# Minibinder design against a phage head-tail adaptor

Target, a phage head-tail adaptor from a Gammaproteobacteria bacterium: MSFDALLIHICNIGALTQGVGDAYGLPAETFPASYTDQECRIMANAGKEVKVGAEVYISDWTLFLPDDITVDEQDRISNIRLRSDSTVIDAGTYEVIKVIPRSDGVDEHHKELALRKVD

Starting binder: DDDDIIFVVKPNSNKPAYDEEDLDKTAKDVDFDIGDEDAKKLAEKILKDLENYQLLFMHVKRVKDKDGEIRSLLIEALQDKDGNNYVFGFPI

Predicted starting complex, target first:
């Protein structure tokens, strides 16, 4: 027990991919799906500040994932729904601003993500 | 291990978010072998109804049991609709 029992939500994860530049040399960014309906847990942050290097962000949500999920900063989280029946929790798209691996003292146990809404 | 619920703390209603230091100060003695029967029943009730609880925090804490063995616990704090807070610790 019981980390999986806490994962009562699902989400989609899009991995940042930079494409070829246009005629002016500007690379396109896309977020092809890396995971669909991925079990997770979301937690409200009440405007928590998150420091990433020299920058400070306001995080809207914290999201918890199993340790075997590949996710990096600037990836997208979207389509957050209840795991049991797919009821919409949040239809929006969020940027991953920080990924924190959490250890059980031996191995990585789970990942904790700070999320910010994409406007 | 379904019967390894270490402790349940039901803090006063309307208390602020709970942290590890406050948990240690307000929790009863931890018994890694058997949880309190009432605490186990409460945890089972809540785990079957998690959609109705807000998660306040989750993290891993390393603790030393009564035999001196170091164990890692997954600690969660949950809040019900009335503002009551519950803190659970599970071995991982």
């Amino acid at each position: 027990m019981s980390f999986d029992a806490l994962l009562i939500h699902i989400c989609n994860i899009g991995a940042l991919t930079q494409g070829v530049g246009d005629a002016y040399g500007l690379p396109a960014e896309t977020f092809p799906a890396s995971y669909t309906d991925q079990e997770c847990r979301i937690m409200a942050n009440a405007g928590k500040e998150v420091k990433v290097g020299a920058e400070v962000y306001i995080s809207d949500w914290t999201l918890f994932l199993p340790d075997d999920i590949t996710v990096d900063e600037q990836d997208r989280i979207s389509n957050i729904r209840l795991r049991s029946d797919s009821t919409v929790i949040d239809a929006g798209t969020y940027e991953v601003i920080k990924v924190i691996p959490r250890s059980d003292g031996v191995d990585e146990h789970h990942k904790e993500l700070a999320l910010r809404k994409v406007d | 291990d379904d019967d390894d619920i270490i402790f349940v703390v039901k803090p006063n209603s309307n208390k602020p978010a709970y942290d590890e230091e406050d948990l240690d100060k307000t929790a009863k003695d931890v018994d890694f072998d058997i949880g309190d029967e009432d605490a186990k029943k409460l945890a089972e009730k809540i785990l079957k109804d998690l959609e109705n609880y807000q998660l306040l925090f989750m993290h891993v804490k390393r603790v030393k049991d009564k035999d001196g063995e170091i164990r890692s616990l997954l600690i969660e704090a949950l809040q019900d609709k009335d503002g009551n807070n519950y803190v659970f610790g599970f071995p991982i």

All structures and outcomes here are computed predictions, not measurements.

## Round 1

Y53M+L55K+L56E+F57L alters the binder's second strand and the preceding loop. L55 rests against target R41, M43 and F64, while the others only graze R41 or M43. Predicted binding is much weaker, and the starting design stays. No reliable binding position emerges, perhaps because lysine brings charge to a largely hydrophobic patch beside an arginine.

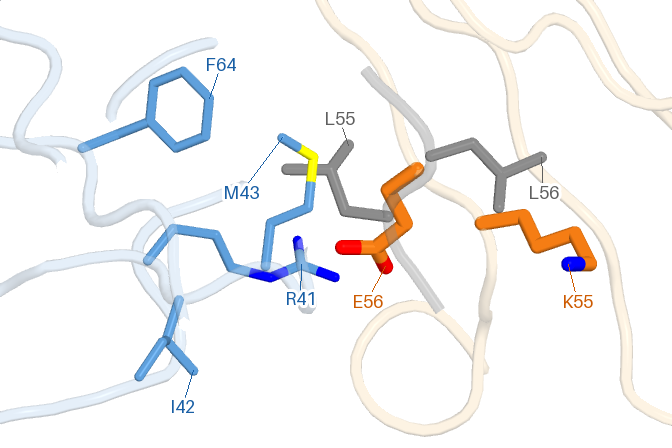
L55K+L56E overlaid on the earlier pose near target R41, M43 and F64, with old side chains gray, new ones orange and the target blue. Here and below, any dashes link polar atoms that lie close in one sampled model; the text follows the consensus of the predictions, so the two can differ.

## Round 2

F88I replaces a fourth-strand residue that makes no lasting target contact. The score is essentially unchanged, and the change is dropped. Isoleucine makes none either, although binder contacts elsewhere shift from target M1 toward H109.

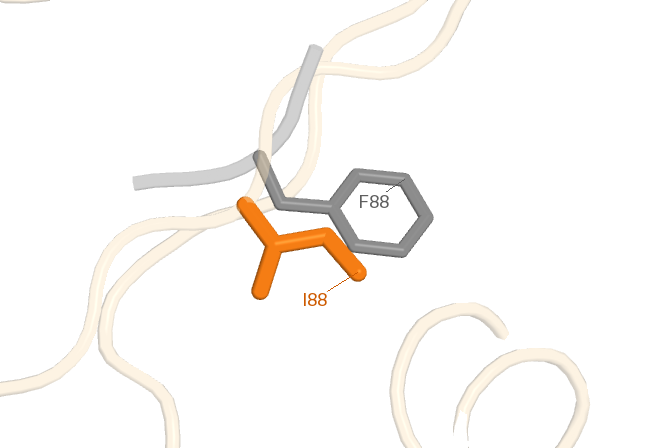
F88I, with no target residue close enough to draw.

## Round 3

L47D+H59L+V60P+S72K spans the second helix and the second and third strands. L47 touches target M1, H59 has no stable partner, V60 brushes S103, D104, H109 and H110, and S72 hydrogen-bonds to the D104 backbone.

The modelled interface improves, making this the best design so far. P60 settles against V60's target neighbors and R102, which L59 also reaches. D47 stays on M1, and K72 only skims D104. Proline's compact ring may suit this surface, but no change is tested alone.

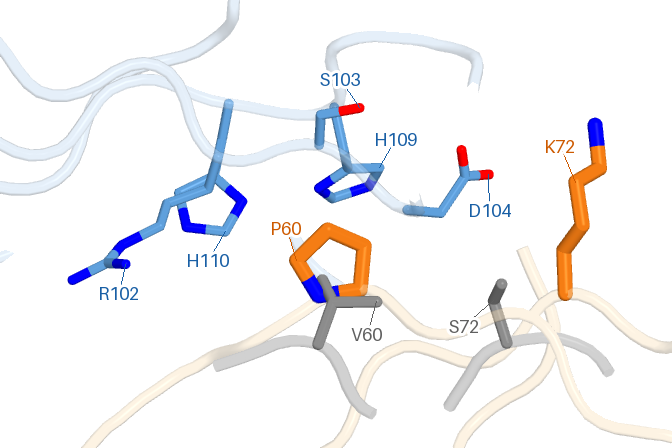
V60P+S72K near target R102, S103, D104, H109 and H110.

## Round 4

In Y53F+R62K, the loop tyrosine bonds through its backbone to target R41. Second-strand R62 lies against target D104 and V106 and forms salt bridges with D104 and D107.

The calculation disfavors the pair, which is discarded. F53 keeps the backbone bond, but K62 makes only glancing contact with target D104 and G105. Lysine may be less able than arginine's broad guanidinium to span this acidic loop.

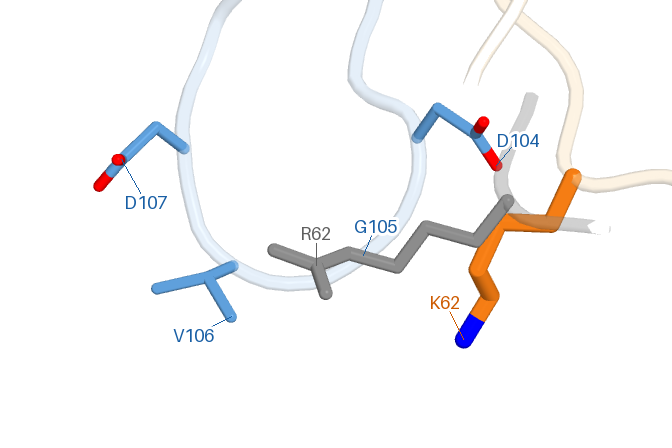
R62K beside target D104, V106 and D107.

## Round 5

D1S+D4N neutralizes two aspartates in the binder's N-terminal loop, neither consistently touching the target. Predicted binding holds level, so the round 3 design stays. The new residues find no partners either.

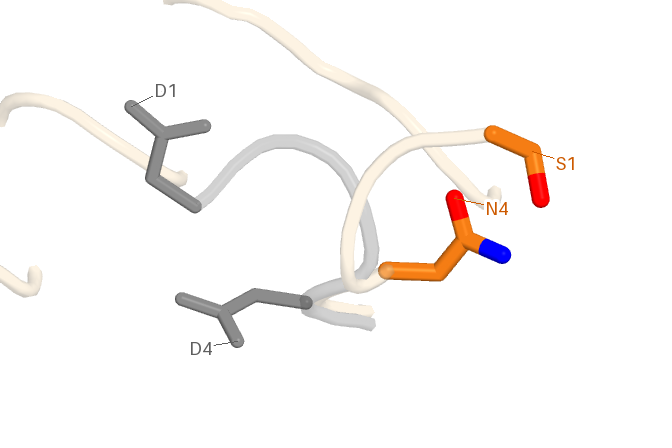
D1S+D4N, with the old binder overlaid on the new pose and no target residue in range.

## Round 6

D19T+E20D+F57G alters a loop position and its first-helix neighbor, both without stable target contacts, and a second-strand phenylalanine that grazes target M43.

This set is expected to enhance affinity and is carried forward. D20 forms a salt bridge with target R102, while T19 stays unengaged and G57 remains marginal. Binder E51 also gains a hydrogen bond to target S84. The new charge pair plausibly helps, though its share is unknown.

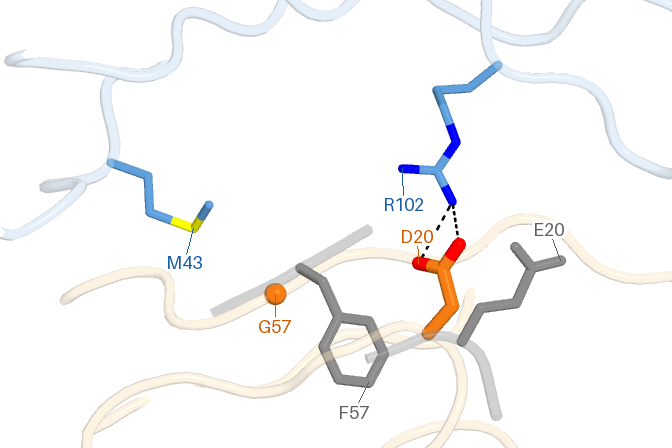
E20D+F57G with target R102 and M43.

## Round 7

D2I+I46V+M58S+K72N comes next. N-terminal D2 is unengaged, second-helix I46 touches target M1, and K72 skims D104 and D107. Second-strand M58 nestles against target F3, F64 and H110.

The modelled interface deteriorates sharply, and the set is rejected. S58 reaches only F64, V46 stays on M1, and I2 and N72 make faint contacts. Small, polar serine probably leaves the aromatic pocket underfilled.

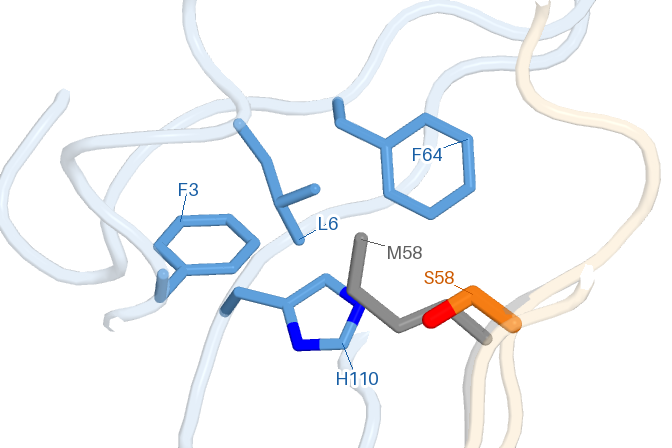
M58S among target F3, L6, F64 and H110.

## Round 8

L50W+R62H+E76I involves loop residue L50, against target M1, A5 and L6; R62, salt-bridged to target D104; and third-strand E76, against target L6.

The calculation shows no clear preference, so the round 6 design stays. W50 and I76 preserve their predecessors' contacts. H62 bonds to the D104 backbone, while binder K72 takes over the salt bridge, possibly compensating for the missing arginine.

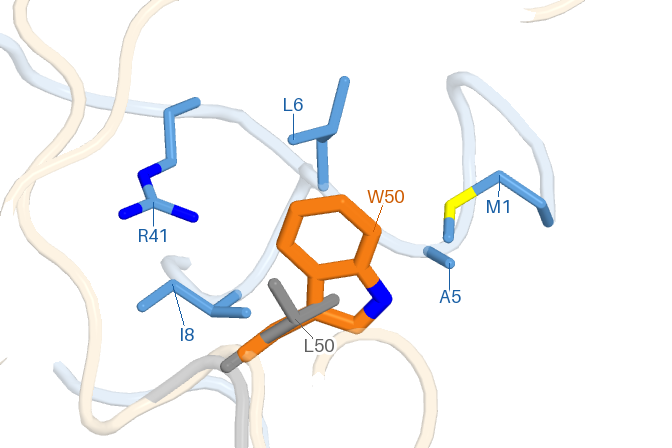
L50W near target M1, A5, L6 and I8.

## Round 9

L50E+L56N replaces the leucine covering target M1, A5 and L6, and a second-strand leucine at the edge of target M43. Predicted binding is weaker, and neither is kept. E50 retains only M1, while N56 remains peripheral. A carboxylate likely suits this nonpolar patch less well than leucine or tryptophan.

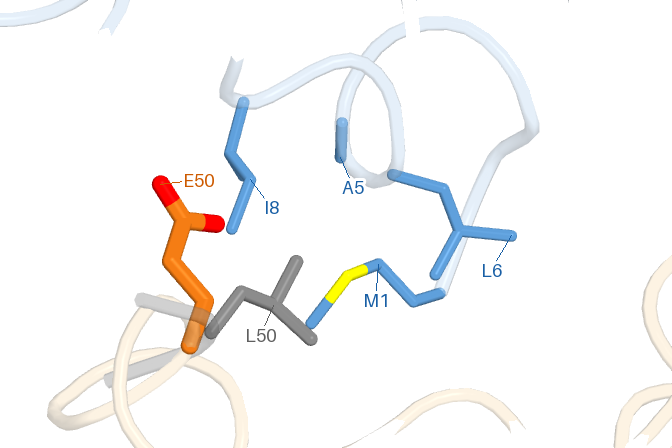
L50E near target M1, A5 and L6.

## Round 10

Q54I+L74A+F90Y changes a residue on each of the second, third and fourth strands. Q54 brushes target R41, L74 contacts F3 and H109, and F90 lies against M1.

By the score, the variant is about equal, and it is set aside. A74 loses its contacts, Y90 adds target S2, and I54 stays marginal. Either the effects offset each other or L74 matters little.

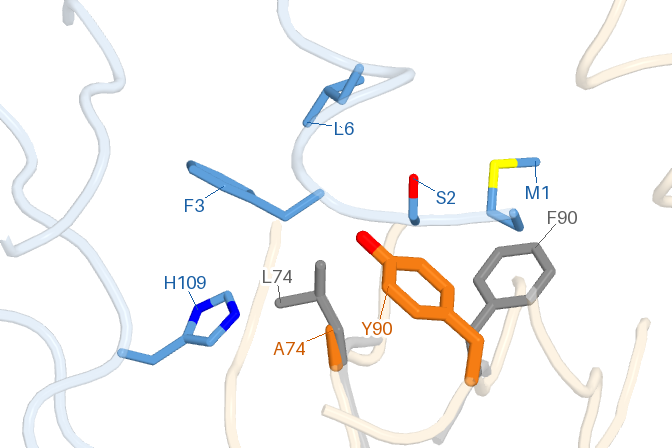
L74A+F90Y with target M1, S2, F3 and H109.

## Round 11

D1S+D4N returns, now on the round 6 design, where both N-terminal aspartates still lack stable target contacts. This time the calculation favors it, and it becomes the best design so far.

Neither new residue engages the target, so contacts do not explain the gain. Less negative charge might help against an acidic target, but round 5 suggests that any benefit depends on the surrounding sequence.

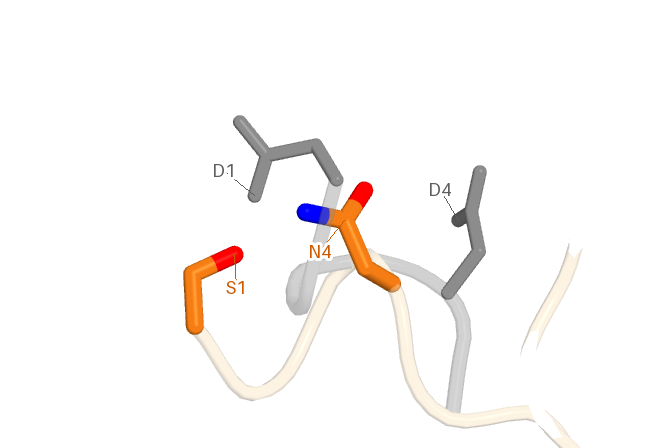
D1S+D4N, shown by overlaying the old binder on the new pose, with no target residue nearby.

## Round 12

K61L replaces a second-strand lysine at the fringe of target D104. Expected affinity stays about the same, and lysine is retained. Leucine is equally peripheral. Binder R62 loses its salt bridge to D104, suggesting that this bond is not essential by itself.

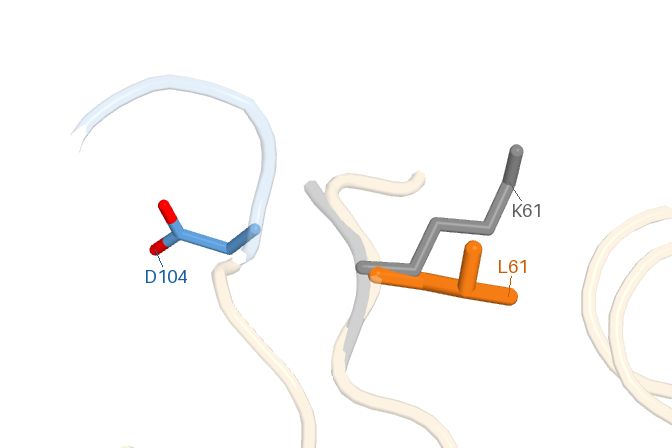
K61L beside target D104.

## Round 13

L50K+E51M+M58F alters two loop residues and the second strand. L50 touches target M1 and A5, E51 contacts L82 and hydrogen-bonds to S84, and M58 sits against F3, F64 and H110.

The variant is far inferior by the score and is discarded. K50 keeps M1 and bonds to the A5 backbone, M51 gains I8 but loses the S84 bond, and F58 trades H110 for L6. A rigid ring may fit less well than flexible methionine, and charge at position 50 may again be costly.

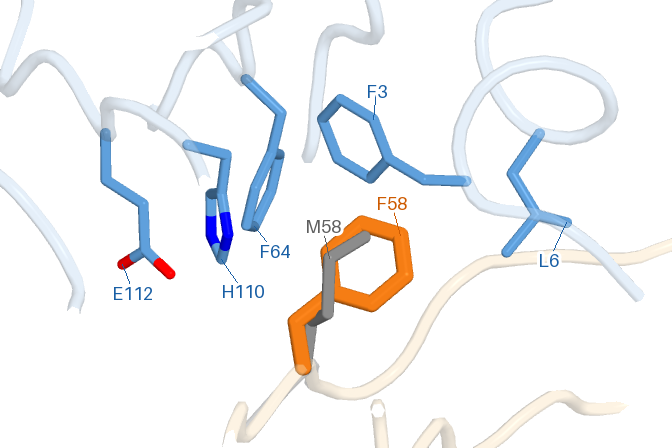
M58F among target F3, L6, F64 and H110.

## Round 14

L42I swaps a second-helix leucine with no persistent target contact for its isomer. The modelled interface is effectively unchanged, and L42 stays. Isoleucine likewise finds no partner.

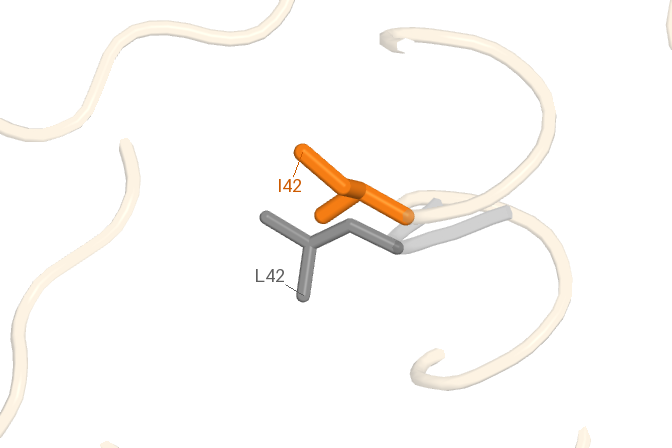
L42I, with no target residue within drawing distance.

## Round 15

P60Y+R62H changes the second strand where P60 meets target R102, S103, D104, H109 and H110, and R62 meets D104 and V106. The pair is expected to reduce affinity greatly and is dropped.

Y60 keeps only D104 and H109, H62 touches D104 without a salt bridge, and binder M58 loses target H110. Since H62 is tolerated in round 8, albeit with other changes, tyrosine's bulk is the likelier cause.

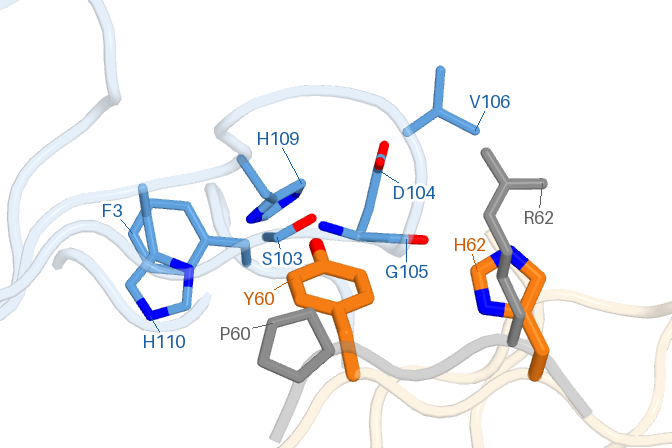
P60Y+R62H near target S103, D104, V106, H109 and H110.

## Round 16

E51R+L56D+P60D+L74R puts new charges into a loop and two strands. E51 engages target L82 and S84, L56 grazes M43, P60 lies against R102 through D104 and both H109 and H110, and L74 contacts F3 and H109.

Predicted binding is far weaker, leaving the round 11 design in place. The complex has no dependable arrangement. Aspartate near target D104 and arginine near F3 are plausible liabilities, but their effects cannot be separated.

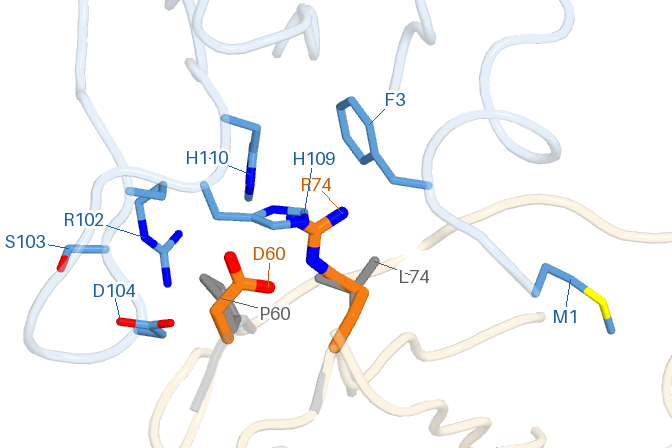
P60D+L74R overlaid on the earlier pose near target F3, R102, D104, H109 and H110.

## Round 17

E76V replaces a third-strand glutamate that touches target M1 and L6 and hydrogen-bonds to the M1 backbone. The calculation favors this change, and it is kept.

V76 retains L6, while binder N4 and I5 now engage target M1. Valine is nonpolar and suits strands, and it may leave room for the binder's N-terminus to approach. The related E76I brings no net gain in round 8, where other changes could mask it.

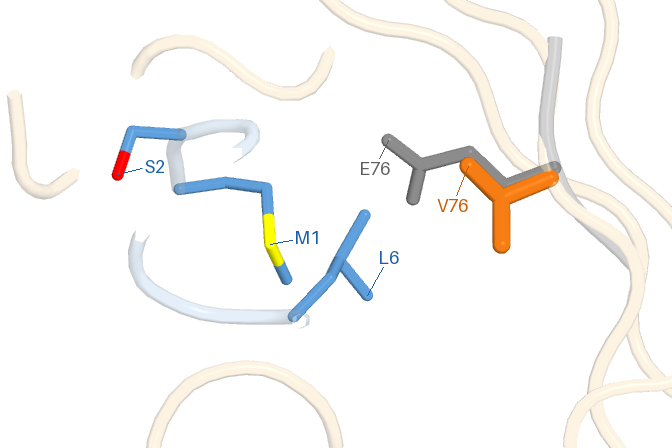
E76V near target M1, S2 and L6.

## What the predictions favor

The round 17 design is the best overall, with a confidently modelled interface and much stronger predicted binding than the start. It carries D1S+D4N+D19T+E20D+L47D+F57G+H59L+V60P+S72K+E76V.

Final binder: SDDNIIFVVKPNSNKPAYTDEDLDKTAKDVDFDIGDEDAKKLAEKIDKDLENYQLLGMLPKRVKDKDGEIRKLLIVALQDKDGNNYVFGFPI

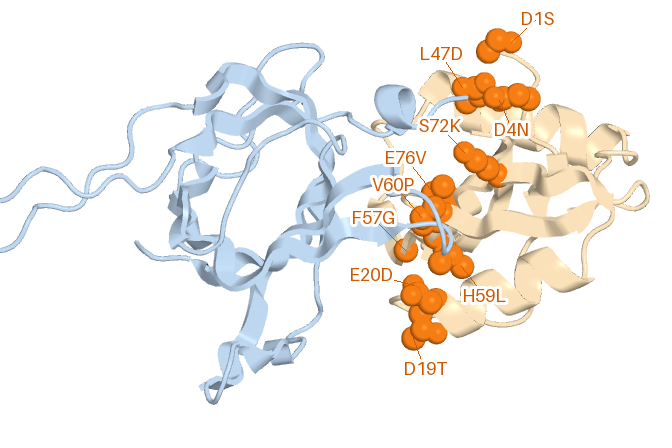
The final complex, with the target pale blue, the binder pale orange and side chains changed from the start as orange spheres.

The predictions favor a hydrophobic center: binder L55 against target M43 and F64, flexible M58 against F3, F64 and H110, and compact P60 between the R102 to D104 stretch and H109 and H110. The target's N-terminal region suits nonpolar partners, with binder L50 over M1, A5 and L6, V76 against L6, and F88 and F90 against M1.

Around this center, the favored design pairs binder D20 with target R102, places R62 and K72 by the acidic D104 and D107, and bonds E51 to S84. Its own N-terminus carries less negative charge.

Variants with charge at binder positions 50, 55 or 60, serine or phenylalanine at 58, tyrosine at 60 or lysine at 62 are disfavored. Each is tested alongside other changes, so these are cautions inferred from the models.